# A helical minibinder against a Thermoprotei ferredoxin

The starting design was a 91-residue minibinder that lay against a ferredoxin from Thermoprotei, meeting it mainly through helices 2 and 3, the following loop and helix 4.

Target sequence: MAKILYIDPKSCIACKACEVACEREHEGINHIDVYVIEDVGISVPYTCRHCENAPCVTVCPTKALYRSDNGVFVNYLKCIGCRQCVVACPFGIPKFLETFKVIVKCDLCRHRLMKNLPPACASTCPTEAISFVEEVEVSKIKRATEIAKIVEAVKAAGTLSYIRT

Starting binder: MSHSEFARRMLRFFRRALARDFDPADGLELAEETSRVIREVYRRLVERVGPERALRLMRRAFRRYPAERIPRRWLEGNRAAAEELLRYLAQ

In silico complex, binder last:
Amino acid sequence: MAKILYIDPKSCIACKACEVACEREHEGINHIDVYVIEDVGISVPYTCRHCENAPCVTVCPTKALYRSDNGVFVNYLKCIGCRQCVVACPFGIPKFLETFKVIVKCDLCRHRLMKNLPPACASTCPTEAISFVEEVEVSKIKRATEIAKIVEAVKAAGTLSYIRT
Amino acid sequence: MSHSEFARRMLRFFRRALARDFDPADGLELAEETSRVIREVYRRLVERVGPERALRLMRRAFRRYPAERIPRRWLEGNRAAAEELLRYLAQ
């Protein structure tokens, strides 16, 4: 079962550790950005969703963009810089890099995965707002979060000392 | 470790990190070490006030002391936010 990059904005604190880690792993070019939404008081780590039926793959005329088991990747040797993927992505993810005239995006830190290390953004996230987990684990994460809220509510009501421990 | 001793060690780490020239090779290690500090602050807050309130406190601190991607300003933002939260924990 392939792991996915899971993002829970509710846990994000806008420390931007993920941006810095990604930038360092990609020679100064970060592929994840944290958007701080002041009006609502949330922050959102924003990066490629590695879509199963990715429009960027569909429109790529040279097949530089392709899907492999756990993500969508770019073969830079095949990229001609046409930017069709920039238009096609519903999330606005692919970025054209003028210096090398190719598009760039998150690559799941494939070089780290080959060494059995998680993507740098997930590894560095202090609140686990970004995690690299099997899809089945997402349900378990959500359940654990809700159970912890129930436990805190019980403690606040002063009944925990009488509950079986 | 007491909150006071942790705060002292944290501030020593940030002082040393801010005194360095930022080399591309240093960045990931600094990010990881800084994240370990922030993770410990988060853990201590969760123990005190629970996860939901801890996240609200942390988000407020990072809004007041924004972390910018430029390495020095990133470290400064993280230090200032952490310092405020540790003062809260010391009360």
């Amino acid at each position: 079962m392939a792991k996915i990059l899971y993002i829970d904005p509710k846990s994000c604190i806008a420390c931007k550790a993920c941006e810095v880690a990604c930038e360092r792993e990609h020679e100064g070019i970060n592929h994840i950005d944290v958007y701080v939404i002041e009006d609502v008081g949330i922050s959102v780590p924003y990066t490629c969703r590695h879509c199963e039926n990715a429009p960027c793959v569909t429109v790529c005329p040279t097949k530089a963009l392709y899907r492999s088991d756990n993500g969508v990747f770019v073969n830079y040797l095949k990229c001609i810089g046409c930017r069709q993927c920039v238009v096609a992505c519903p999330f606005g993810i692919p970025k054209f890099l003028e210096t090398f005239k190719v598009i760039v995006k998150c690559d799941l830190c494939r070089h780290r995965l080959m060494k059995n290390l998680p993507p740098a953004c997930a590894s560095t996230c202090p609140t686990e707002a970004i995690s690299f987990v099997e899809e089945v684990e997402v349900s378990k994460i959500k359940r654990a979060t809700e159970i912890a809220k129930i436990v805190e509510a019980v403690k606040a009501a002063g009944t925990l000392s009488y509950i079986r421990t | 470790m007491s909150h006071s001793e942790f705060a002292r060690r944290m501030l020593r780490f940030f002082r040393r990190a801010l005194a360095r020239d930022f080399d591309p090779a240093d960045g990931l290690e600094l990010a990881e070490e800084t994240s370990r500090v922030i993770r410990e602050v988060y853990r201590r807050l969760v123990e005190r006030v629970g996860p939901e309130r801890a996240l609200r406190l942390m988000r407020r601190a990072f809004r007041r002391y924004p972390a910018e991607r430029i390495p020095r300003r990133w470290l400064e933002g993280n230090r200032a936010a952490a310092e405020e939260l540790l003062r809260y924990l010391a009360q």

Binder helix 2 ran past target Ala21 and the stretch from Ser123 to Thr127. Helix 3 covered the target's Lys10 to Cys15, while the loop and helix 4 continued toward target Val20 and Glu23.

All structures and binding effects were computed, and none was measured. Each round tested substitutions on the working design, the best one up to that point.

## The rim of the interface

Round 1 made Gly50Arg, at a binder loop position with no steady target contact. The variant's predicted grip on the target was looser than before, and no reliable bound arrangement emerged. Glycine can adopt backbone angles unfavorable to other residues, so the turn into helix 3 may have depended on it.

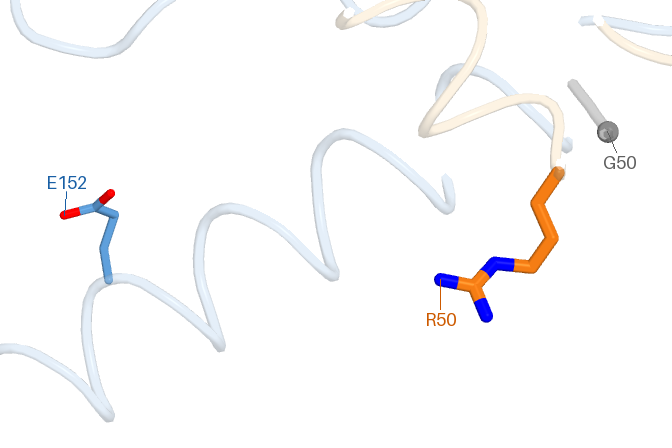
Gly50Arg near target Glu152, with the old side chain gray, the new one orange and target residues blue. Throughout, dashed lines are the polar contacts of just the one model drawn; the discussion ignores those that don't recur across predictions.

Round 2 made Ile70Asp, at another loop residue without a lasting target contact. This form of the binder was predicted to grip more tightly and became the working design. Asp70 also stayed clear of the target. Binder Arg69 gained a hydrogen bond to target Asn30 but lost its salt bridge with Glu23, and binder Arg39 lost its bond to the target's Ser123 backbone. These shifts did not clearly explain the gain.

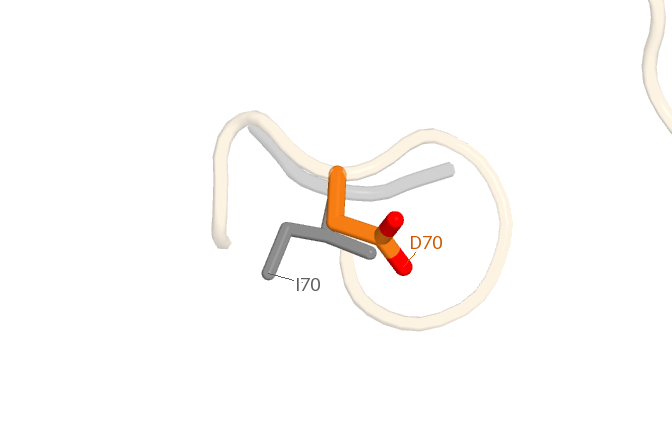
Ile70Asp, with no target residue close enough to be drawn.

Round 3 paired Ala31Leu with Arg59Lys. In helix 2, Ala31 had rested on target Ala21; in helix 3, Arg59 had bonded to the target's Lys10 backbone and leaned on Ile13. Binding probably persisted about unchanged, by prediction, and neither substitution was kept. Leu31 added target Val20, and Lys59 kept the old contacts while bonding to the target's Gly41 backbone. Binder Glu32 gained packing on target Ser123, but binder Leu55 left target Thr127, so gains and losses may have cancelled.

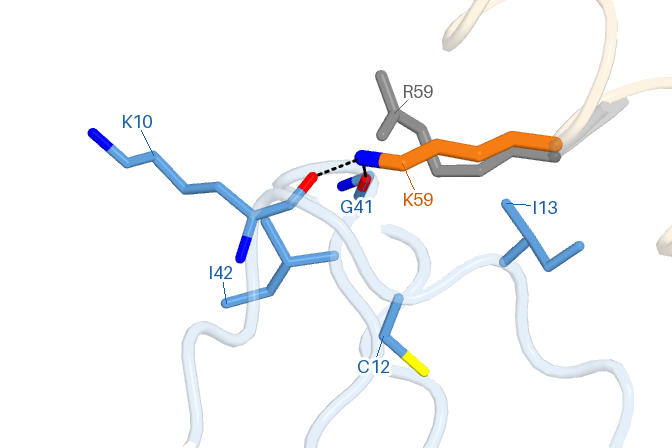
Arg59Lys with target Lys10, Cys12, Ile13, Gly41 and Ile42.

## Around target Ile13, Cys15 and Thr127

Round 4 made Asn78Asp in helix 4, where the asparagine only grazed target Cys15. Put simply, this was predicted to make the binder stick far less tightly, leaving its placement uncertain. The two side chains are similar in shape, so the likely problem was a negative charge, or a missing hydrogen-bond donor, beside the target's cysteine-rich loop.

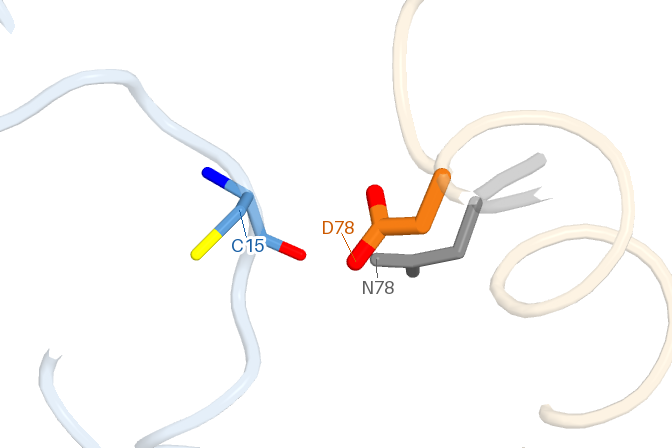
Asn78Asp beside target Cys15.

Round 5 made Met58Phe in helix 3, where methionine lay against target Ile13. The variant's computed grip was much looser than before. Phe58 still touched Ile13, but binder Arg59 slipped off that residue and gained a bond to the target's Cys12 backbone. A rigid ring perhaps crowded a space that flexible methionine could follow.

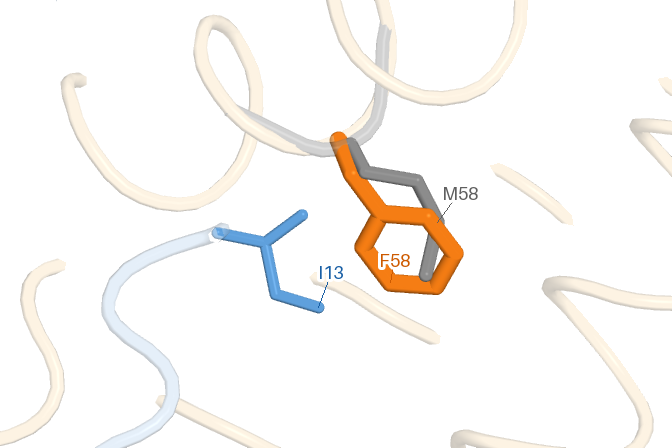
Met58Phe against target Ile13.

Round 6 made Phe62Leu, one helical turn along, replacing a ring that covered target Ile13 and Cys15. The Leu62 form was predicted to grip far less tightly, and it had no dependable position on the target. Leucine is also hydrophobic, but it probably lacked the breadth to span both residues.

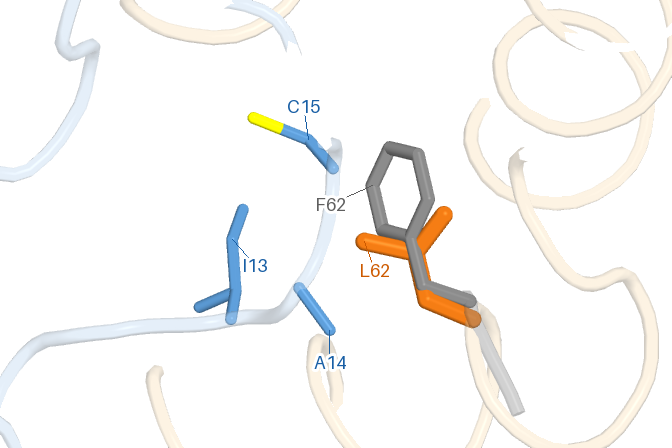
Phe62Leu with target Ile13, Ala14 and Cys15.

Round 7 made Tyr42Asn in helix 2, where tyrosine rested on target Thr127. For this variant, modelled binding deteriorated. Asn42 merely brushed target Pro126 and Thr127, and binder Leu55 lost Thr127 too. New bonds from binder Arg59 to the target backbone at Pro9 and Cys12 apparently could not replace the packing around the ring.

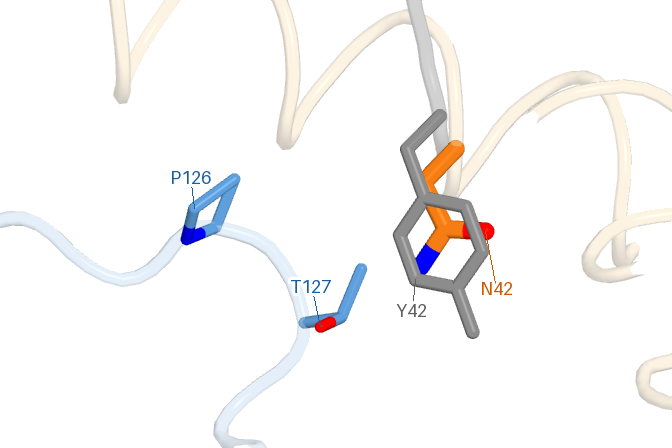
Tyr42Asn with target Pro126 and Thr127.

Round 8 made Leu55His in helix 3, where leucine sat against target Ser11 and Thr127. The substitution was predicted to make the binder stick much less tightly, and the modelled complex became unreliable. A flat, polar ring probably fitted poorly into a space suited to a branched hydrocarbon.

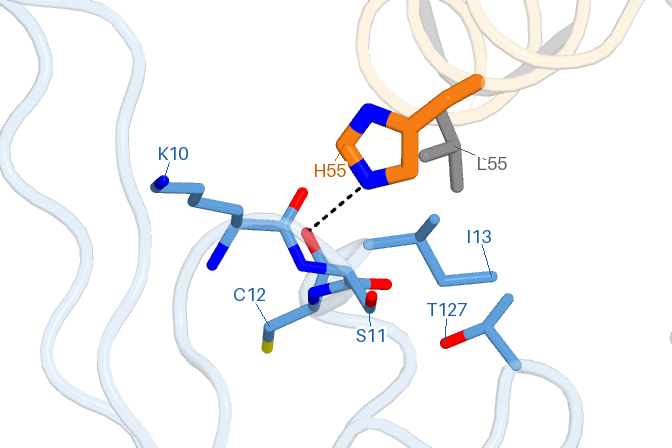
Leu55His among target Lys10, Ser11, Cys12, Ile13 and Thr127.

Round 9 made Ala67Pro in the loop after helix 3, where alanine's methyl group met target Cys15. The variant's expected grip was far looser than before, with no convincing bound structure. Proline adds bulk and restricts the backbone, and either could have disturbed this close approach.

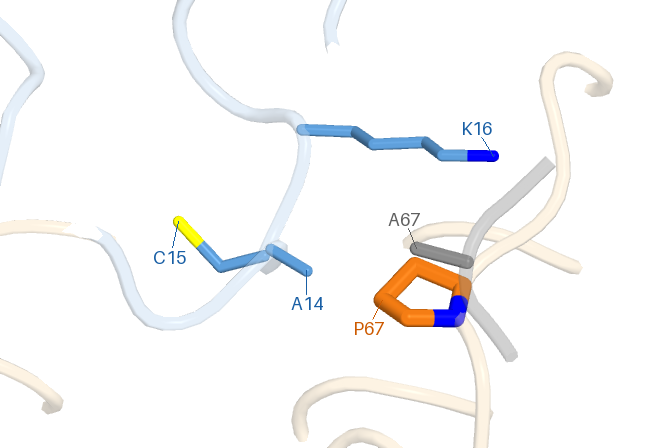
Ala67Pro beside target Ala14, Cys15 and Lys16.

## Helix 2 and the target's cysteine loops

Round 10 made Arg39Leu in helix 2. The arginine had hydrogen-bonded to the target backbone at Cys125 and Pro126 while lying against Pro126. The Leu39 form was predicted to grip much less tightly, and where it sat was unclear. Leucine cannot donate side-chain hydrogen bonds, so it probably left those backbone oxygens without a partner.

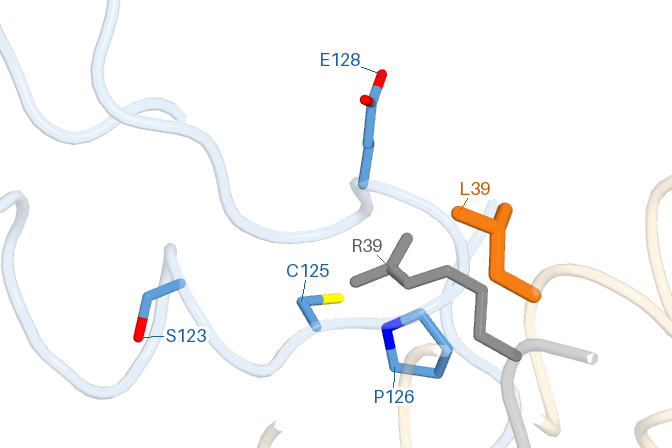
Arg39Leu with target Ser123, Cys125, Pro126 and Glu128.

Round 11 combined Ala67Phe with Trp74Lys. Ala67 had touched target Cys15, while Trp74, in helix 4, had bonded to the Cys15 backbone and covered target Lys16, Ala17 and Val20. For this variant, predicted binding deteriorated sharply, and no trustworthy complex formed. Crowding at position 67 and loss of the broad tryptophan ring were both plausible causes, but they could not be separated.

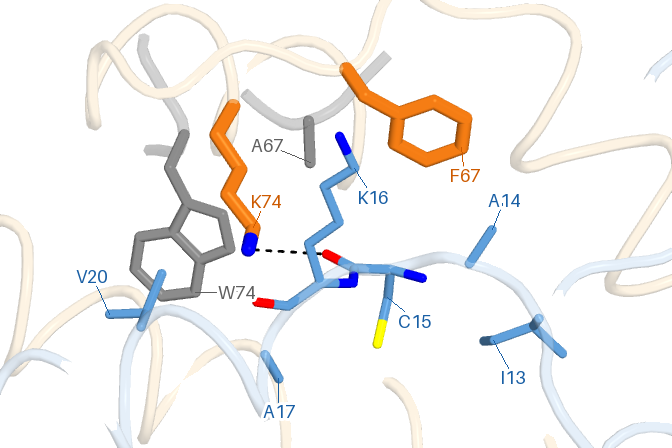
Trp74Lys and Ala67Phe with target Ile13, Ala14, Cys15, Lys16, Ala17 and Val20.

Round 12 made Glu32Gln in helix 2. In the working design, the glutamate formed a salt bridge with target Arg112, bonded to Ser123 and touched Thr124. Put simply, the binder was expected to stick far less tightly. Gln32 kept only the Ser123 bond, and binder Arg69 lost a salt bridge with target Asp33. Since the shape hardly changed, the missing negative charge was a likely contributor.

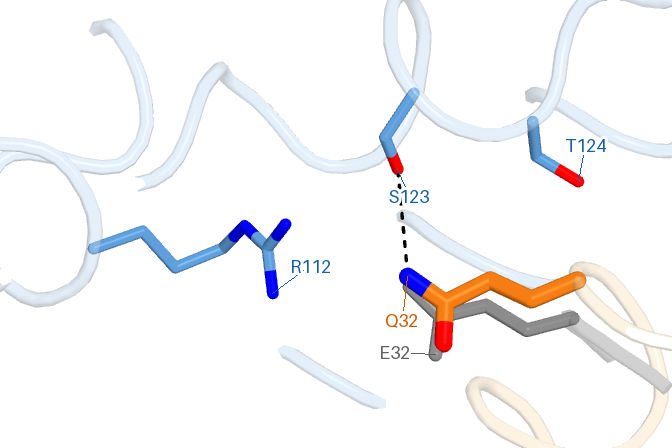
Glu32Gln with target Arg112, Ser123 and Thr124.

## The ends of helix 3

Round 13 paired Pro51Arg with Arg63Met. Pro51 had made no steady target contact, and Arg63 had only skimmed target Glu38 and Gly41. The variant's predicted grip was tighter than before, and both substitutions entered the working design. Arg51 hydrogen-bonded to target Ser11, while Met63 settled on target Val36, Gly41 and Ile42, a largely nonpolar patch that seemed well suited to methionine. Either or both could have produced the gain.

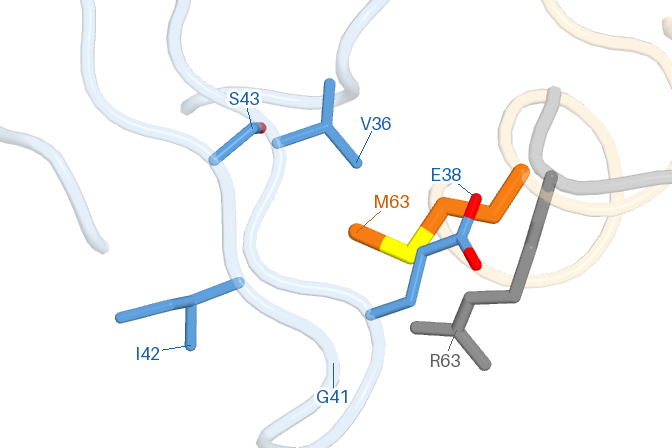
Arg63Met with target Val36, Glu38, Gly41, Ile42 and Ser43.

## The flank around target Val20 to Glu25

Round 14 combined Leu28Arg with Ala67Trp. Leu28, in helix 2, had rested on target Ala21, and Ala67 on target Cys15. This form was predicted to grip far less tightly. Arg28 left Ala21 for a salt bridge with target Glu25, Trp67 moved onto target Lys16, and binder Arg69 lost its packing on target Glu23 and Asn30. Neither substitution was tested alone, although every variant with a larger residue at position 67 had fared poorly, suggesting limited room there.

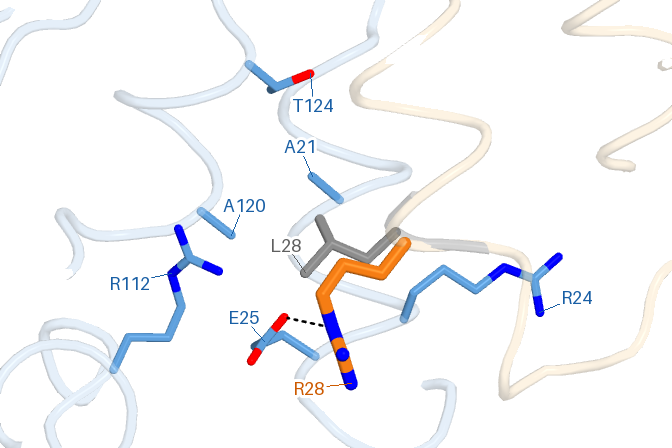
Leu28Arg with target Ala21, Arg24, Glu25, Arg112, Ala120 and Thr124.

Round 15 made Pro24Asp in the loop before helix 2, where proline lightly touched target Arg24. For this variant, predicted binding stayed about the same, so proline was retained. Asp24 bonded to Arg24 through its backbone and formed no salt bridge, which may explain why the added charge made little difference.

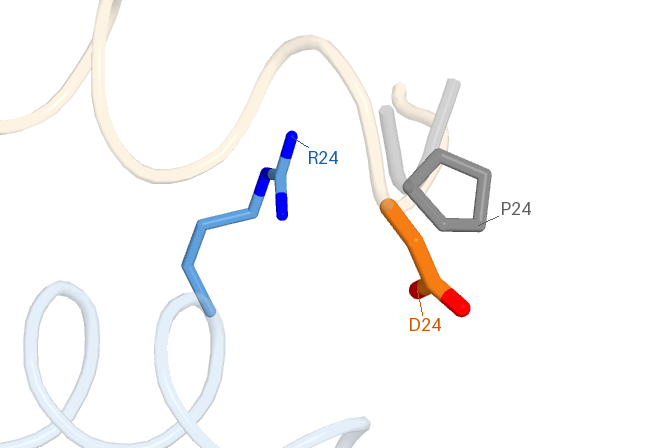
Pro24Asp beside target Arg24.

Round 16 made Ala31Val, where alanine lay just within reach of target Val20, Ala21 and Thr124. This was predicted to make the binder stick more tightly, and it was kept. Val31 nestled against Val20 and Thr124, and binder Leu28 reached target Ala120. Valine probably filled a small gap; the longer leucine had brought no net gain, though it was tested only alongside Arg59Lys. Binder Glu32 lost its contacts with target Arg112 and Thr124, so that salt bridge was apparently dispensable in this setting.

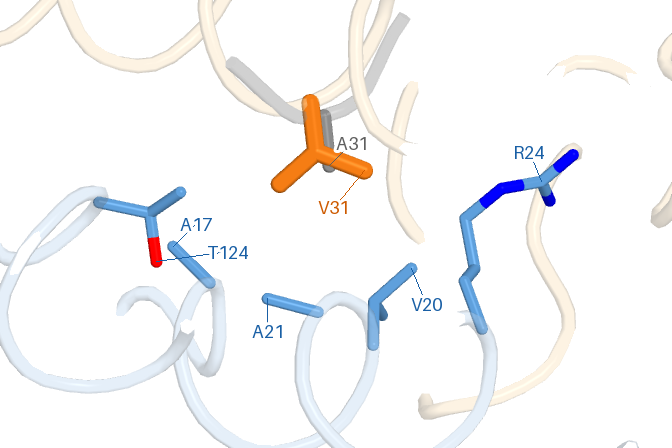
Ala31Val with target Ala17, Val20, Ala21, Arg24 and Thr124.

## What the target wants from a binder

The best design carried Ala31Val, Pro51Arg, Arg63Met and Ile70Asp. Its predicted binding was far better than that of the start, and its interface was modelled with confidence.

Final binder: MSHSEFARRMLRFFRRALARDFDPADGLELVEETSRVIREVYRRLVERVGRERALRLMRRAFMRYPAERDPRRWLEGNRAAAEELLRYLAQ

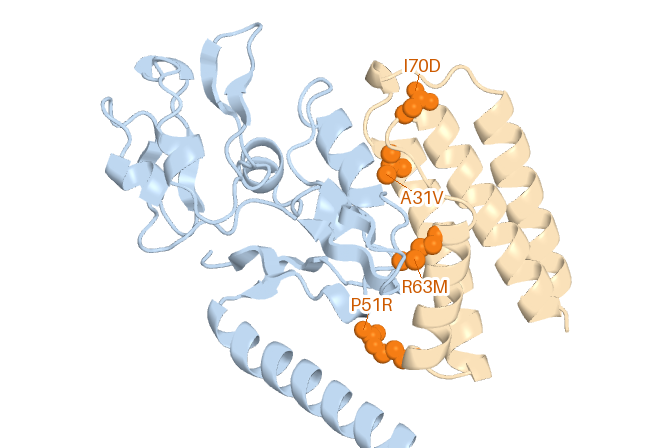
The whole final complex, with the target pale blue, the binder pale orange and the side chains that differ from the start as orange spheres.

The predictions favored closely fitted packing over the target's Ser11 to Cys15 stretch: leucine at binder position 55, flexible methionine at 58, an aromatic ring at 62 and a small alanine at 67. Trp74 extended this cover to target Val20, although its contribution was never isolated. Along helix 2, they favored a compact branched residue at 31, an arginine at 39 to bond to the target backbone, and tyrosine at 42 against target Thr127. Around the edges, they favored Arg51 and Met63 as a pair, and aspartate at 70.

The changes to avoid, by these predictions, were replacing Gly50 with arginine, neutralizing Glu32, adding a negative charge at 78, placing a polar ring at 55, shrinking the rings at 42 or 62, and enlarging 58 or, probably, 67. A new hydrogen bond or salt bridge did not by itself ensure a predicted gain, especially when existing packing was lost.